# Reading a nanobody interface on a Klebsiella glucuronosyltransferase

The target, a putative glucuronosyltransferase from Klebsiella pneumoniae (possibly one domain of it): MSTPLVSVILPAFNAEMFLRESISSILNQSLKNIELVIINDGSTDSTEDIIKSFSDNRIVYLKNTINLGIIKTLNKGIDNAKGKYIARMDADDISMAK

The starting nanobody: EVQLVESGGGLVQPGGSLRLSCAASGVTFSHYVMGWFRQAPGKGREFVATHLEIFGLGRTNYADSVKGRFTISRDNAGNSVYLQMNSLRAEDTAVYYCLFEDLEGGTGPTGIEYWGQGTQVTVSS

Co-folded model of the target and the binder:
């Protein structure tokens, strides 16, 4: 995709408990013209394996080699975002599409 | 049909306040942008303030030139947006346009944009 309408920024640190549901929920929303920028902030659990299990071409995967914290991780996502609009989502915010 | 009705413009002295309203009708979308742009004489259309609604979460953004002076808000139903303009300056003089952008309707890098006809704000002593 050359230019998505919305960049969804999803930081992830040790998010194995919720991340699969969160990614699925975002990708299944009625808003299709997105890129999903997932930043793995140095996770030590199965977070990376979960991210890599998705084959959706809208996913942009970024990884920190160590945990840098939420602010630096969000800024990395924003700096790499290509969408006209940027929406921040946390892994545990995706329980309802309201 | 989507229709945007703007109101609240006028003539005001420097330091004064105005409140702009934009009512959208025909809106049924859950992912959208509503907001305000302005165009001063001889200049291009300039971003002022937006409310972005994605996945049930709202975000506001402001141009640096209006931060701390202007406040965007919307009613709880999400069909109207307001721009409270305080501490107005001569450089705020412009035609102010309401934007509604349907993010689900677009097939490219831009959603479907609807624009109001504009309301004049003049800041003059």
């Amino acid at each position: 995709m050359s230019t998505p309408l919305v960049s969804v920024i999803l930081p992830a640190f040790n998010a194995e408990m919720f991340l699969r549901e969160s990614i699925s929920s975002i990708l299944n929303q009625s808003l299709k013209n997105i890129e999903l920028v997932i930043i793995n902030d140095g996770s030590t659990d199965s977070t990376e394996d979960i991210i890599k299990s998705f084959s959706d071409n809208r996913i942009v995967y970024l990884k920190n080699t160590i945990n840098l914290g939420i602010i630096k991780t969000l800024n990395k996502g924003i700096d790499n975002a290509k969408g006209k609009y940027i929406a921040r989502m946390d892994a545990d915010d995706i329980s309802m599409a309201k | 049909e989507v229709q945007l009705v703007e109101s609240g413009g006028g003539l005001v002295q420097p330091g004064g306040s105005l409140r702009l309203s934009c009512a959208a009708s025909g809106v049924t979308f859950s992912h959208y942008v509503m907001g305000w742009f302005r165009q001063a004489p001889g200049k291009g259309r300039e971003f002022v303030a937006t409310h972005l609604e994605i996945f049930g979460l709202g975000r506001t953004n402001y141009a640096d030139s209006v931060k701390g002076r202007f406040t965007i808000s919307r009613d709880n139903a999400g069909n109207s947006v307001y721009l409270q303009m305080n501490s107005l300056r001569a450089e705020d003089t412009a035609v102010y346009y309401c934007l509604f952008e349907d993010l689900e309707g677009g097939t490219g890098p831009t959603g479907i944009e609807y624009w109001g006809q504009g309301t004049q704000v003049t800041v003059s002593s």

The target site combined strand residues (Val6, Val8, Tyr85 through Arg88), helical residues (Ser25, Ile26, Ile94) and loops carrying Leu5, Gln29 through Asn33, Lys84 and Met89. All structures and binding effects here are model predictions, and experiments might disagree. Numbering is sequential along each chain, with no antibody scheme applied. Residues belong to the nanobody unless marked as the target's.

## The strand face and its edges

The predicted binding change for Val33Asp/Ile54Val was a large decrease. Val33 had rested against target Tyr85, and Ile54 against target Leu31 and Ala87. The variant could not be placed reliably, but a charge beside the aromatic ring and a shorter hydrophobic side chain could each have weakened that packing.

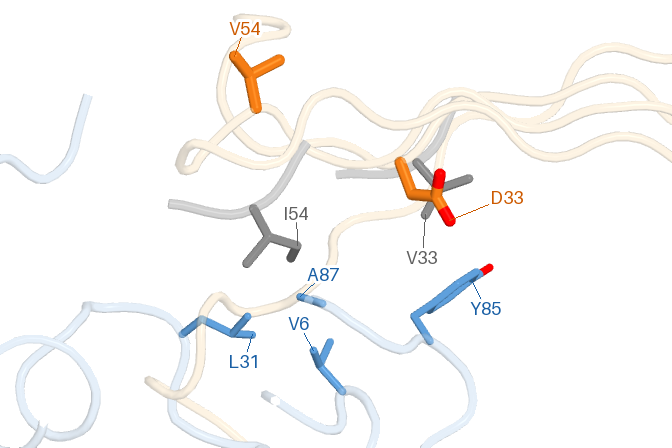
Ile54Val and Val33Asp laid onto the earlier pose, with old side chains gray, new ones orange, and target Val6, Leu31, Tyr85 and Ala87 blue. Throughout, dashed lines are the polar contacts of just the one model drawn; the description keeps to bonds found in a majority of the models.

Computed affinity following Arg59Leu/Gly108Tyr turned out about unchanged. Leu59 traded a hydrogen bond to the target Arg88 backbone for packing on target Ala87. Tyr108 gave up glycine's backbone bond to target Asn33 but bonded to the backbone of target Ser2 and Thr3, while Leu52 left target Tyr85. Gains and losses may have cancelled, and the start remained the working design.

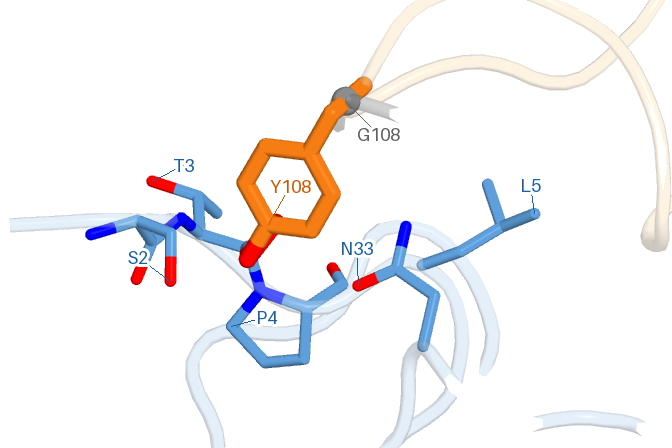
Gly108Tyr beside target Ser2, Thr3 and Asn33.

## CDR2 at the helices, CDR1 at the neighboring loop

Modeling suggested that, upon Phe55Leu/Gly108Lys, the binder lost affinity. Phe55 had touched target Val8, Ile26, Gln29 and Met89, and the Gly108 backbone had bonded to target Asn33. Leucine may have lacked the reach for that patch, though without a trustworthy pose the lysine was equally suspect.

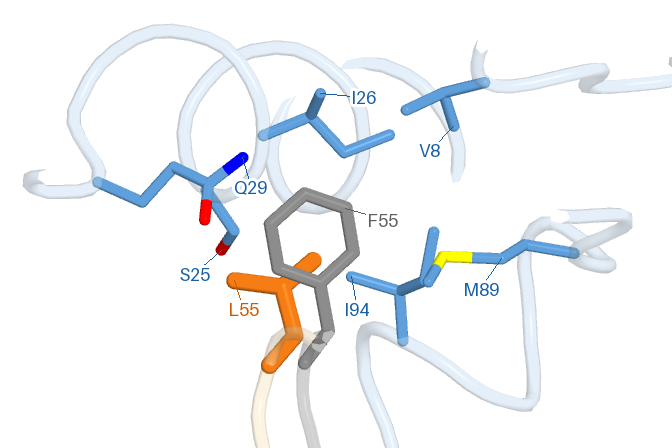
Phe55Leu among target Val8, Ile26, Gln29 and Met89.

For Phe55Met/Leu57Ile, the predicted change in binding was an increase. Met55 kept target Ile26, Gln29 and Met89 and exchanged target Val8 for Ser25, so a long, flexible side chain may have followed this surface better than a ring. Ile57 only grazed target Ile94, whereas leucine had packed against target Met89. Elsewhere, His31 gained a hydrogen bond to target Gln29, and Leu103 reached target Leu31. This became the working design.

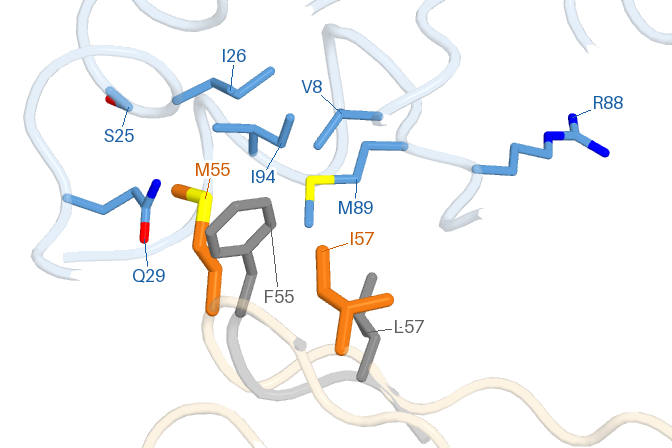
Phe55Met and Leu57Ile with target Ser25, Ile26, Met89 and Ile94.

Modeled affinity after His31Tyr/Leu52Ile came out higher. Tyr31 kept the bond to target Gln29 and the packing on target Leu31, dropping a bond to target Ser30. Ile52, branched closer to the backbone, added target Val6 to its contacts with target Tyr85 and Ala87. Glu104 lost packing on target Ser30, but Arg59 gained a salt bridge to target Asp93, and hydrogen bonds formed from Asn61 to target Ile86 and from Pro109 to target Asn33. The whole interface may have seated better, and both replacements were carried forward.

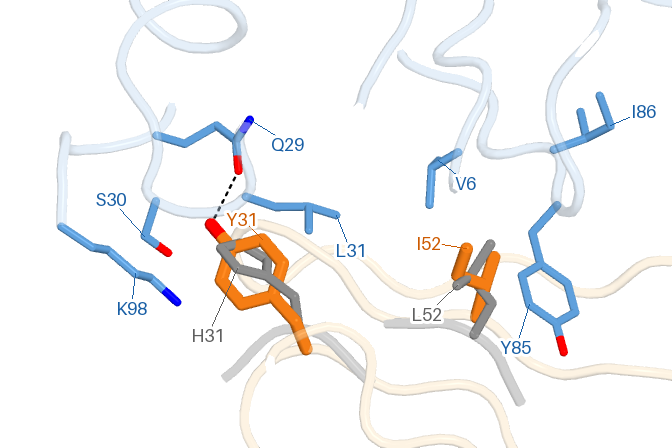
His31Tyr and Leu52Ile with target Val6, Gln29, Leu31 and Tyr85.

Upon Met55Phe/Ile57Phe, the binder was predicted to lose much of its affinity. Met55 and Ile57 had both leaned on target Met89. No dependable pose emerged; since Phe55 had been accommodated at the start, the ring at 57, or two rings together, probably crowded the patch.

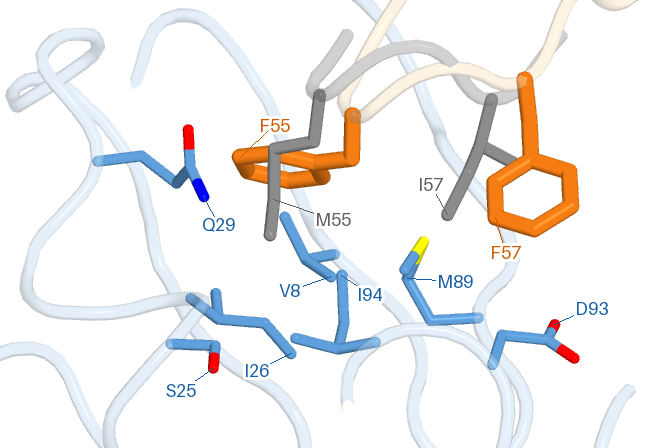
Met55Phe and Ile57Phe near target Ile26, Met89 and Ile94.

The computed effect of Tyr31Lys/Ile52Leu on binding was a steep decrease. Lys31 bonded to target Ser30 but abandoned target Gln29 and Leu31. Leu52 lost target Tyr85, and Ile54 lost target Ala87. The thinner packing apparently outweighed any relief from Arg59 no longer sitting near the like charge of target Arg88.

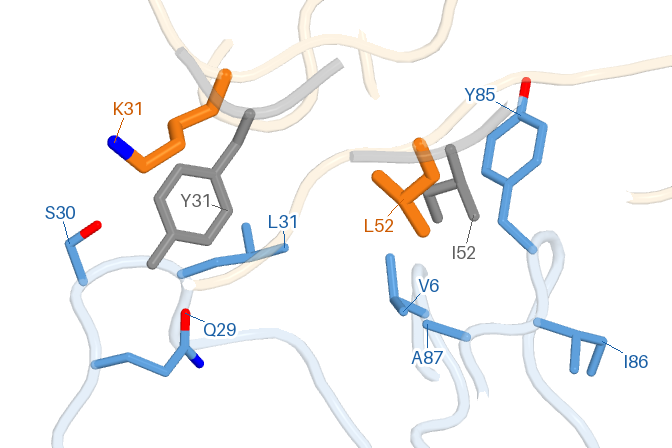
Ile52Leu and Tyr31Lys with target Gln29, Ser30, Leu31 and Tyr85.

Predicted affinity following Ile52Leu/Met55Gln turned out far lower. Ile52 had covered target Val6, Tyr85 and Ala87, and Met55 had lain against target Ile26 and Met89. The new pose was uncertain. Glutamine has roughly methionine's length, but its polar amide plausibly suited those greasy neighbors poorly, and Leu52 may have added to the cost.

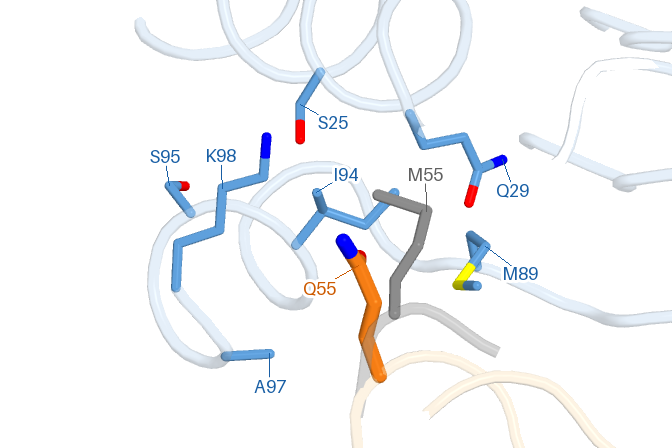
Met55Gln near target Ser25, Gln29 and Met89.

Modeling indicated that Ile54Thr/Gly111Arg cost the binder a great deal of affinity. Ile54 had packed against target Ala87 and Met89, while Gly111 had just brushed target Leu5. With no reliable placement, either a hydroxyl in the hydrophobic contact or a bulky cation in place of glycine could have been responsible.

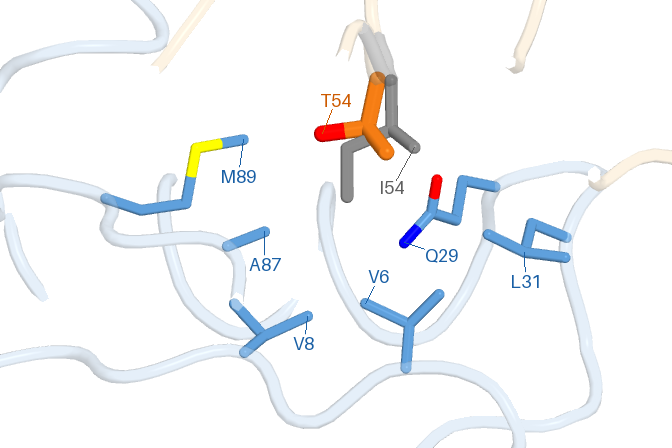
Ile54Thr among target Leu31, Ala87 and Met89.

## The polar rim: target Gln29, Lys84 and Arg88

The predicted binding change for Tyr31His/Glu113Trp was a large drop. Tyr31 had bonded to target Gln29, and Glu113 had formed a salt bridge with target Lys84. The variant found no convincing pose. Histidine had made the same bond earlier, so the lost charge pair was the likelier cause.

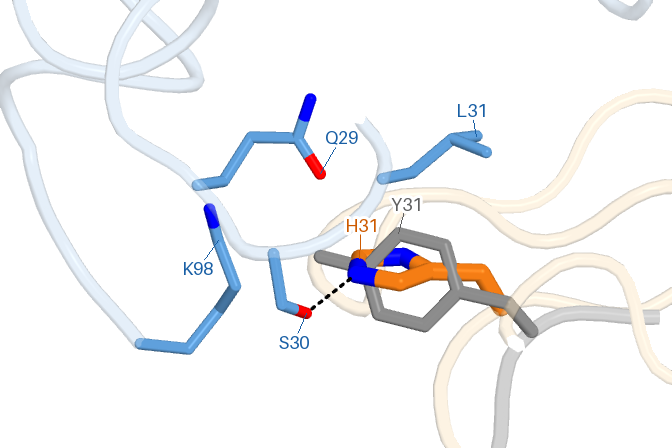
Tyr31His beside target Gln29, Ser30 and Leu31.

Computed affinity after Tyr31Phe/Ile57Phe was much lower. Phe31 lacked the hydroxyl that presumably bonded to target Gln29, and Phe57 again put a ring where isoleucine had met target Met89. The complex was too uncertain to separate those effects.

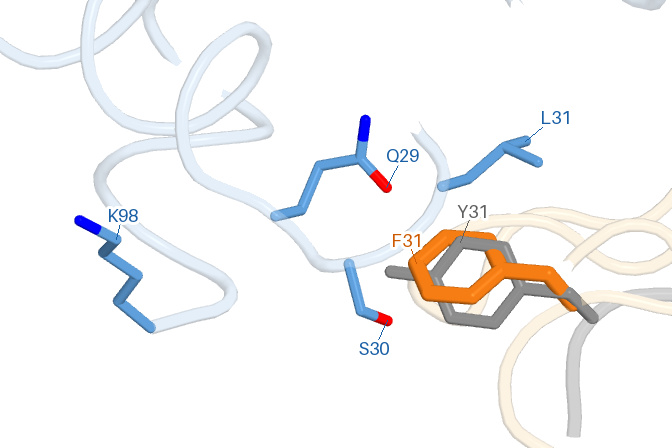
Tyr31Phe beside target Gln29, Ser30 and Leu31.

Modeling suggested that, upon Tyr31Gln/Leu99Ile, the binder roughly retained its affinity. Gln31 bonded to target Gln29 and Ser30 without packing on target Leu31, so an aromatic ring seemed dispensable there. Residue 99 still only skimmed target Tyr85, Leu103 gained target Val6, and Ile54 lost target Ala87. Neither replacement was kept.

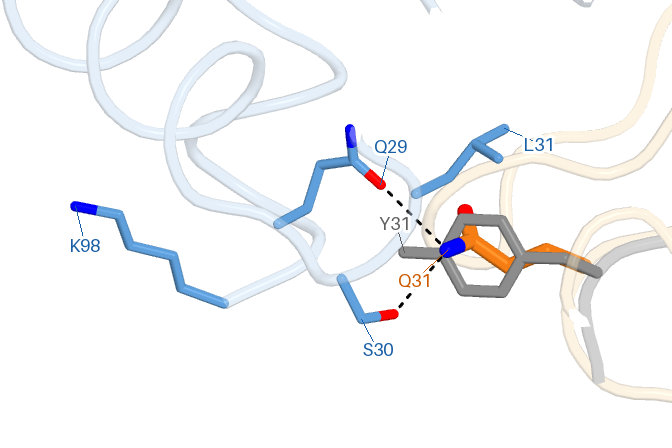
Tyr31Gln beside target Gln29, Ser30 and Leu31.

For Arg59Asp/Pro109Asn, the computed change in binding was an increase. Arg59 had paired with target Asp93 but sat close to the positive target Arg88. Asp59 turned that likely repulsion into a salt bridge and kept the bond to the same residue's backbone. Asn109 preserved the backbone bond to target Asn33 and added packing on target Leu31. Thr60 also bonded to target Arg88, Ile57 reached target Ile94, and Leu103 reached target Val6. Charge matching was a plausible explanation, though it was not isolated. Both replacements entered the working design.

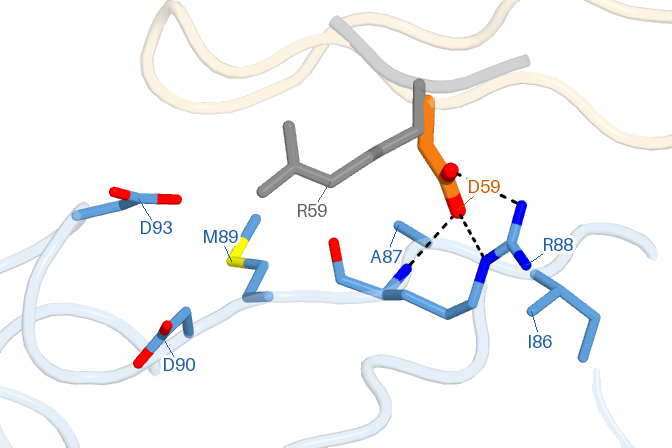
Arg59Asp with target Arg88, Asp90 and Asp93.

## CDR2 and CDR3 across the strands

Predicted affinity following Ile54Leu/Ile57Gly turned out far lower. Leu54 held target Met89 but lost target Ala87, and Gly57 had no side chain to offer target Met89 and Ile94. Ile52 also slipped off target Tyr85, and Leu103 off target Val6, suggesting that the loosening spread.

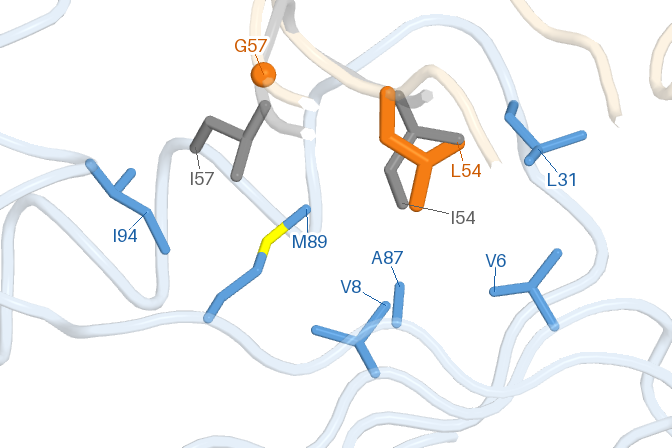
Ile54Leu and Ile57Gly with target Ala87, Met89 and Ile94.

With Asp59Gly/Leu99Phe, the modeled binder lost affinity heavily. Glycine removed the carboxylate that had paired with target Arg88, while phenylalanine added bulk where Leu99 had hardly met target Tyr85. Either could have mattered, and no credible pose was available to decide.

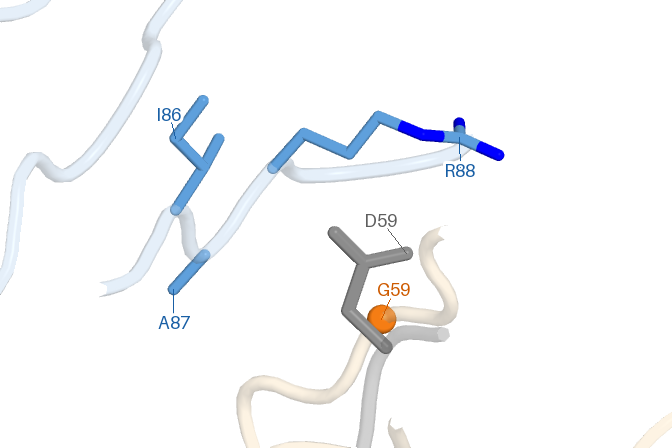
Asp59Gly beside target Ile86, Ala87 and Arg88.

The expected binding change for Leu99Ile/Leu103Gly was a large decrease. Leu103 had nestled among target Leu5, Val6, Leu31 and Tyr85, whereas glycine only brushed target Leu5 and Leu31. Tyr32 picked up target Ser30 and Leu31, but Tyr31 lost its contacts and Ile57 left target Met89. Ile99 stayed marginal and had been tolerated before, which pointed to the missing Leu103 side chain.

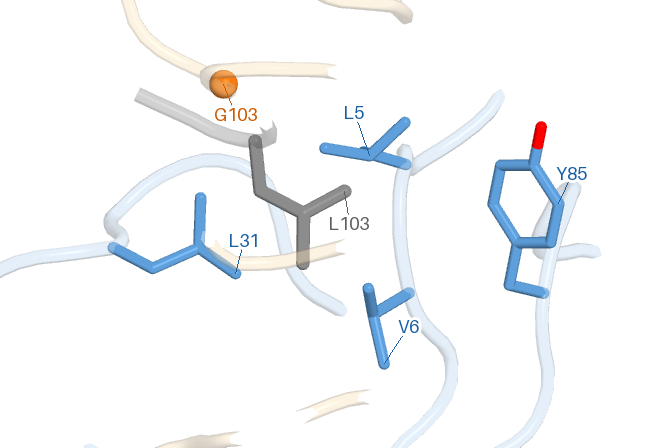
Leu103Gly among target Leu5, Val6, Leu31 and Tyr85.

Computed affinity after Ile52Leu/Asn109Pro came out much lower. Leu52 kept only target Val6, losing target Tyr85 and Ala87. Pro109 lay against target Thr3 rather than target Leu31 and Asn33; Gly108 took over the backbone bond, and Leu103 lost target Val6. Every return to Leu52 had fared badly, which implicated side-chain shape, although it never came alone.

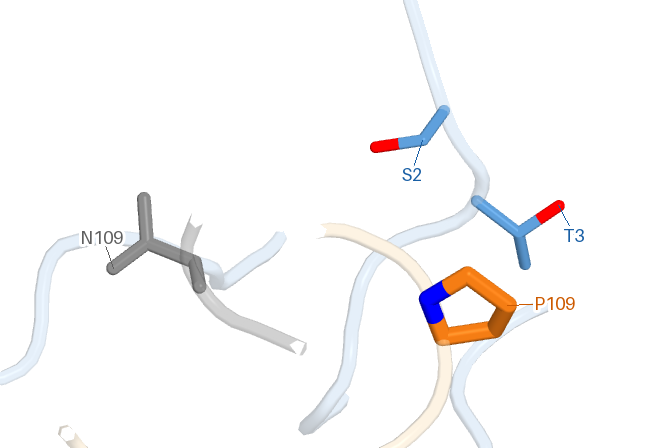
Asn109Pro near target Ser2 and Thr3, with the old binder laid onto the new pose.

Modeling suggested that, upon Val33Ile/Leu103Tyr, the binder lost affinity sharply. Val33 and Leu103 had both packed against target Tyr85, and both replacements were larger. Overfilling was a reasonable guess, but the variant could not be positioned with confidence.

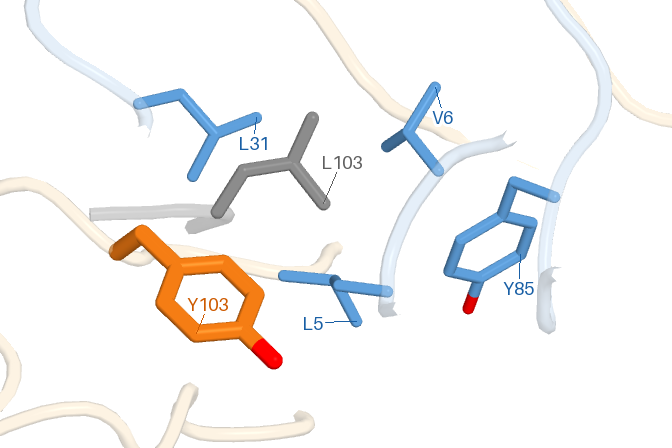
Leu103Tyr laid onto the earlier pose, with target Leu5, Val6, Leu31 and Tyr85.

## The interface as a whole

The best design carried His31Tyr/Leu52Ile/Phe55Met/Leu57Ile/Arg59Asp/Pro109Asn. It was predicted to bind far better than the start, with a confidently modeled interface.

Its sequence: EVQLVESGGGLVQPGGSLRLSCAASGVTFSYYVMGWFRQAPGKGREFVATHIEIMGIGDTNYADSVKGRFTISRDNAGNSVYLQMNSLRAEDTAVYYCLFEDLEGGTGNTGIEYWGQGTQVTVSS

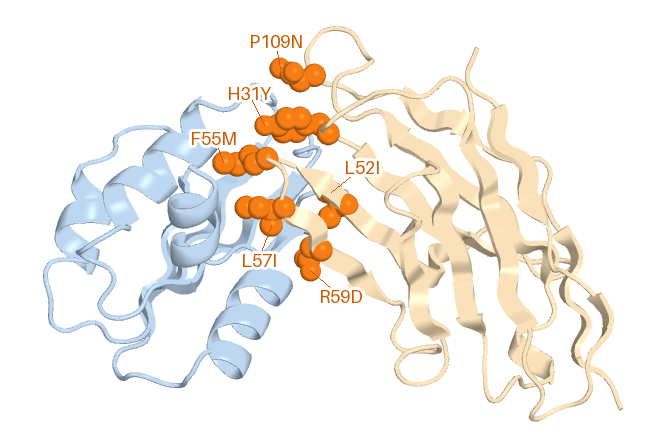
The final complex, with the target pale blue, the binder pale orange, and side chains that differ from the start as orange spheres.

Because replacements came in pairs, the preferences of single positions remain inferences. The predictions favored a closely fitted hydrophobic center: Val33 and Leu103 around target Tyr85, isoleucines at 52, 54 and 57 across target Val6, Ala87, Met89 and Ile94, and flexible Met55 against target Ser25 and Ile26.

Around that center, they favored acidic side chains facing the target's positive charges, with Asp59 at target Arg88 and Glu101 and Glu113 at target Lys84. They also favored a hydrogen-bonding residue such as tyrosine or glutamine at 31 for target Gln29, and Asn109 beside target Leu31 and Asn33. They disfavored polar groups or glycine in the center, aromatic rings at 57 or 103, leucine at 52, and removal of the acids at 59 or 113.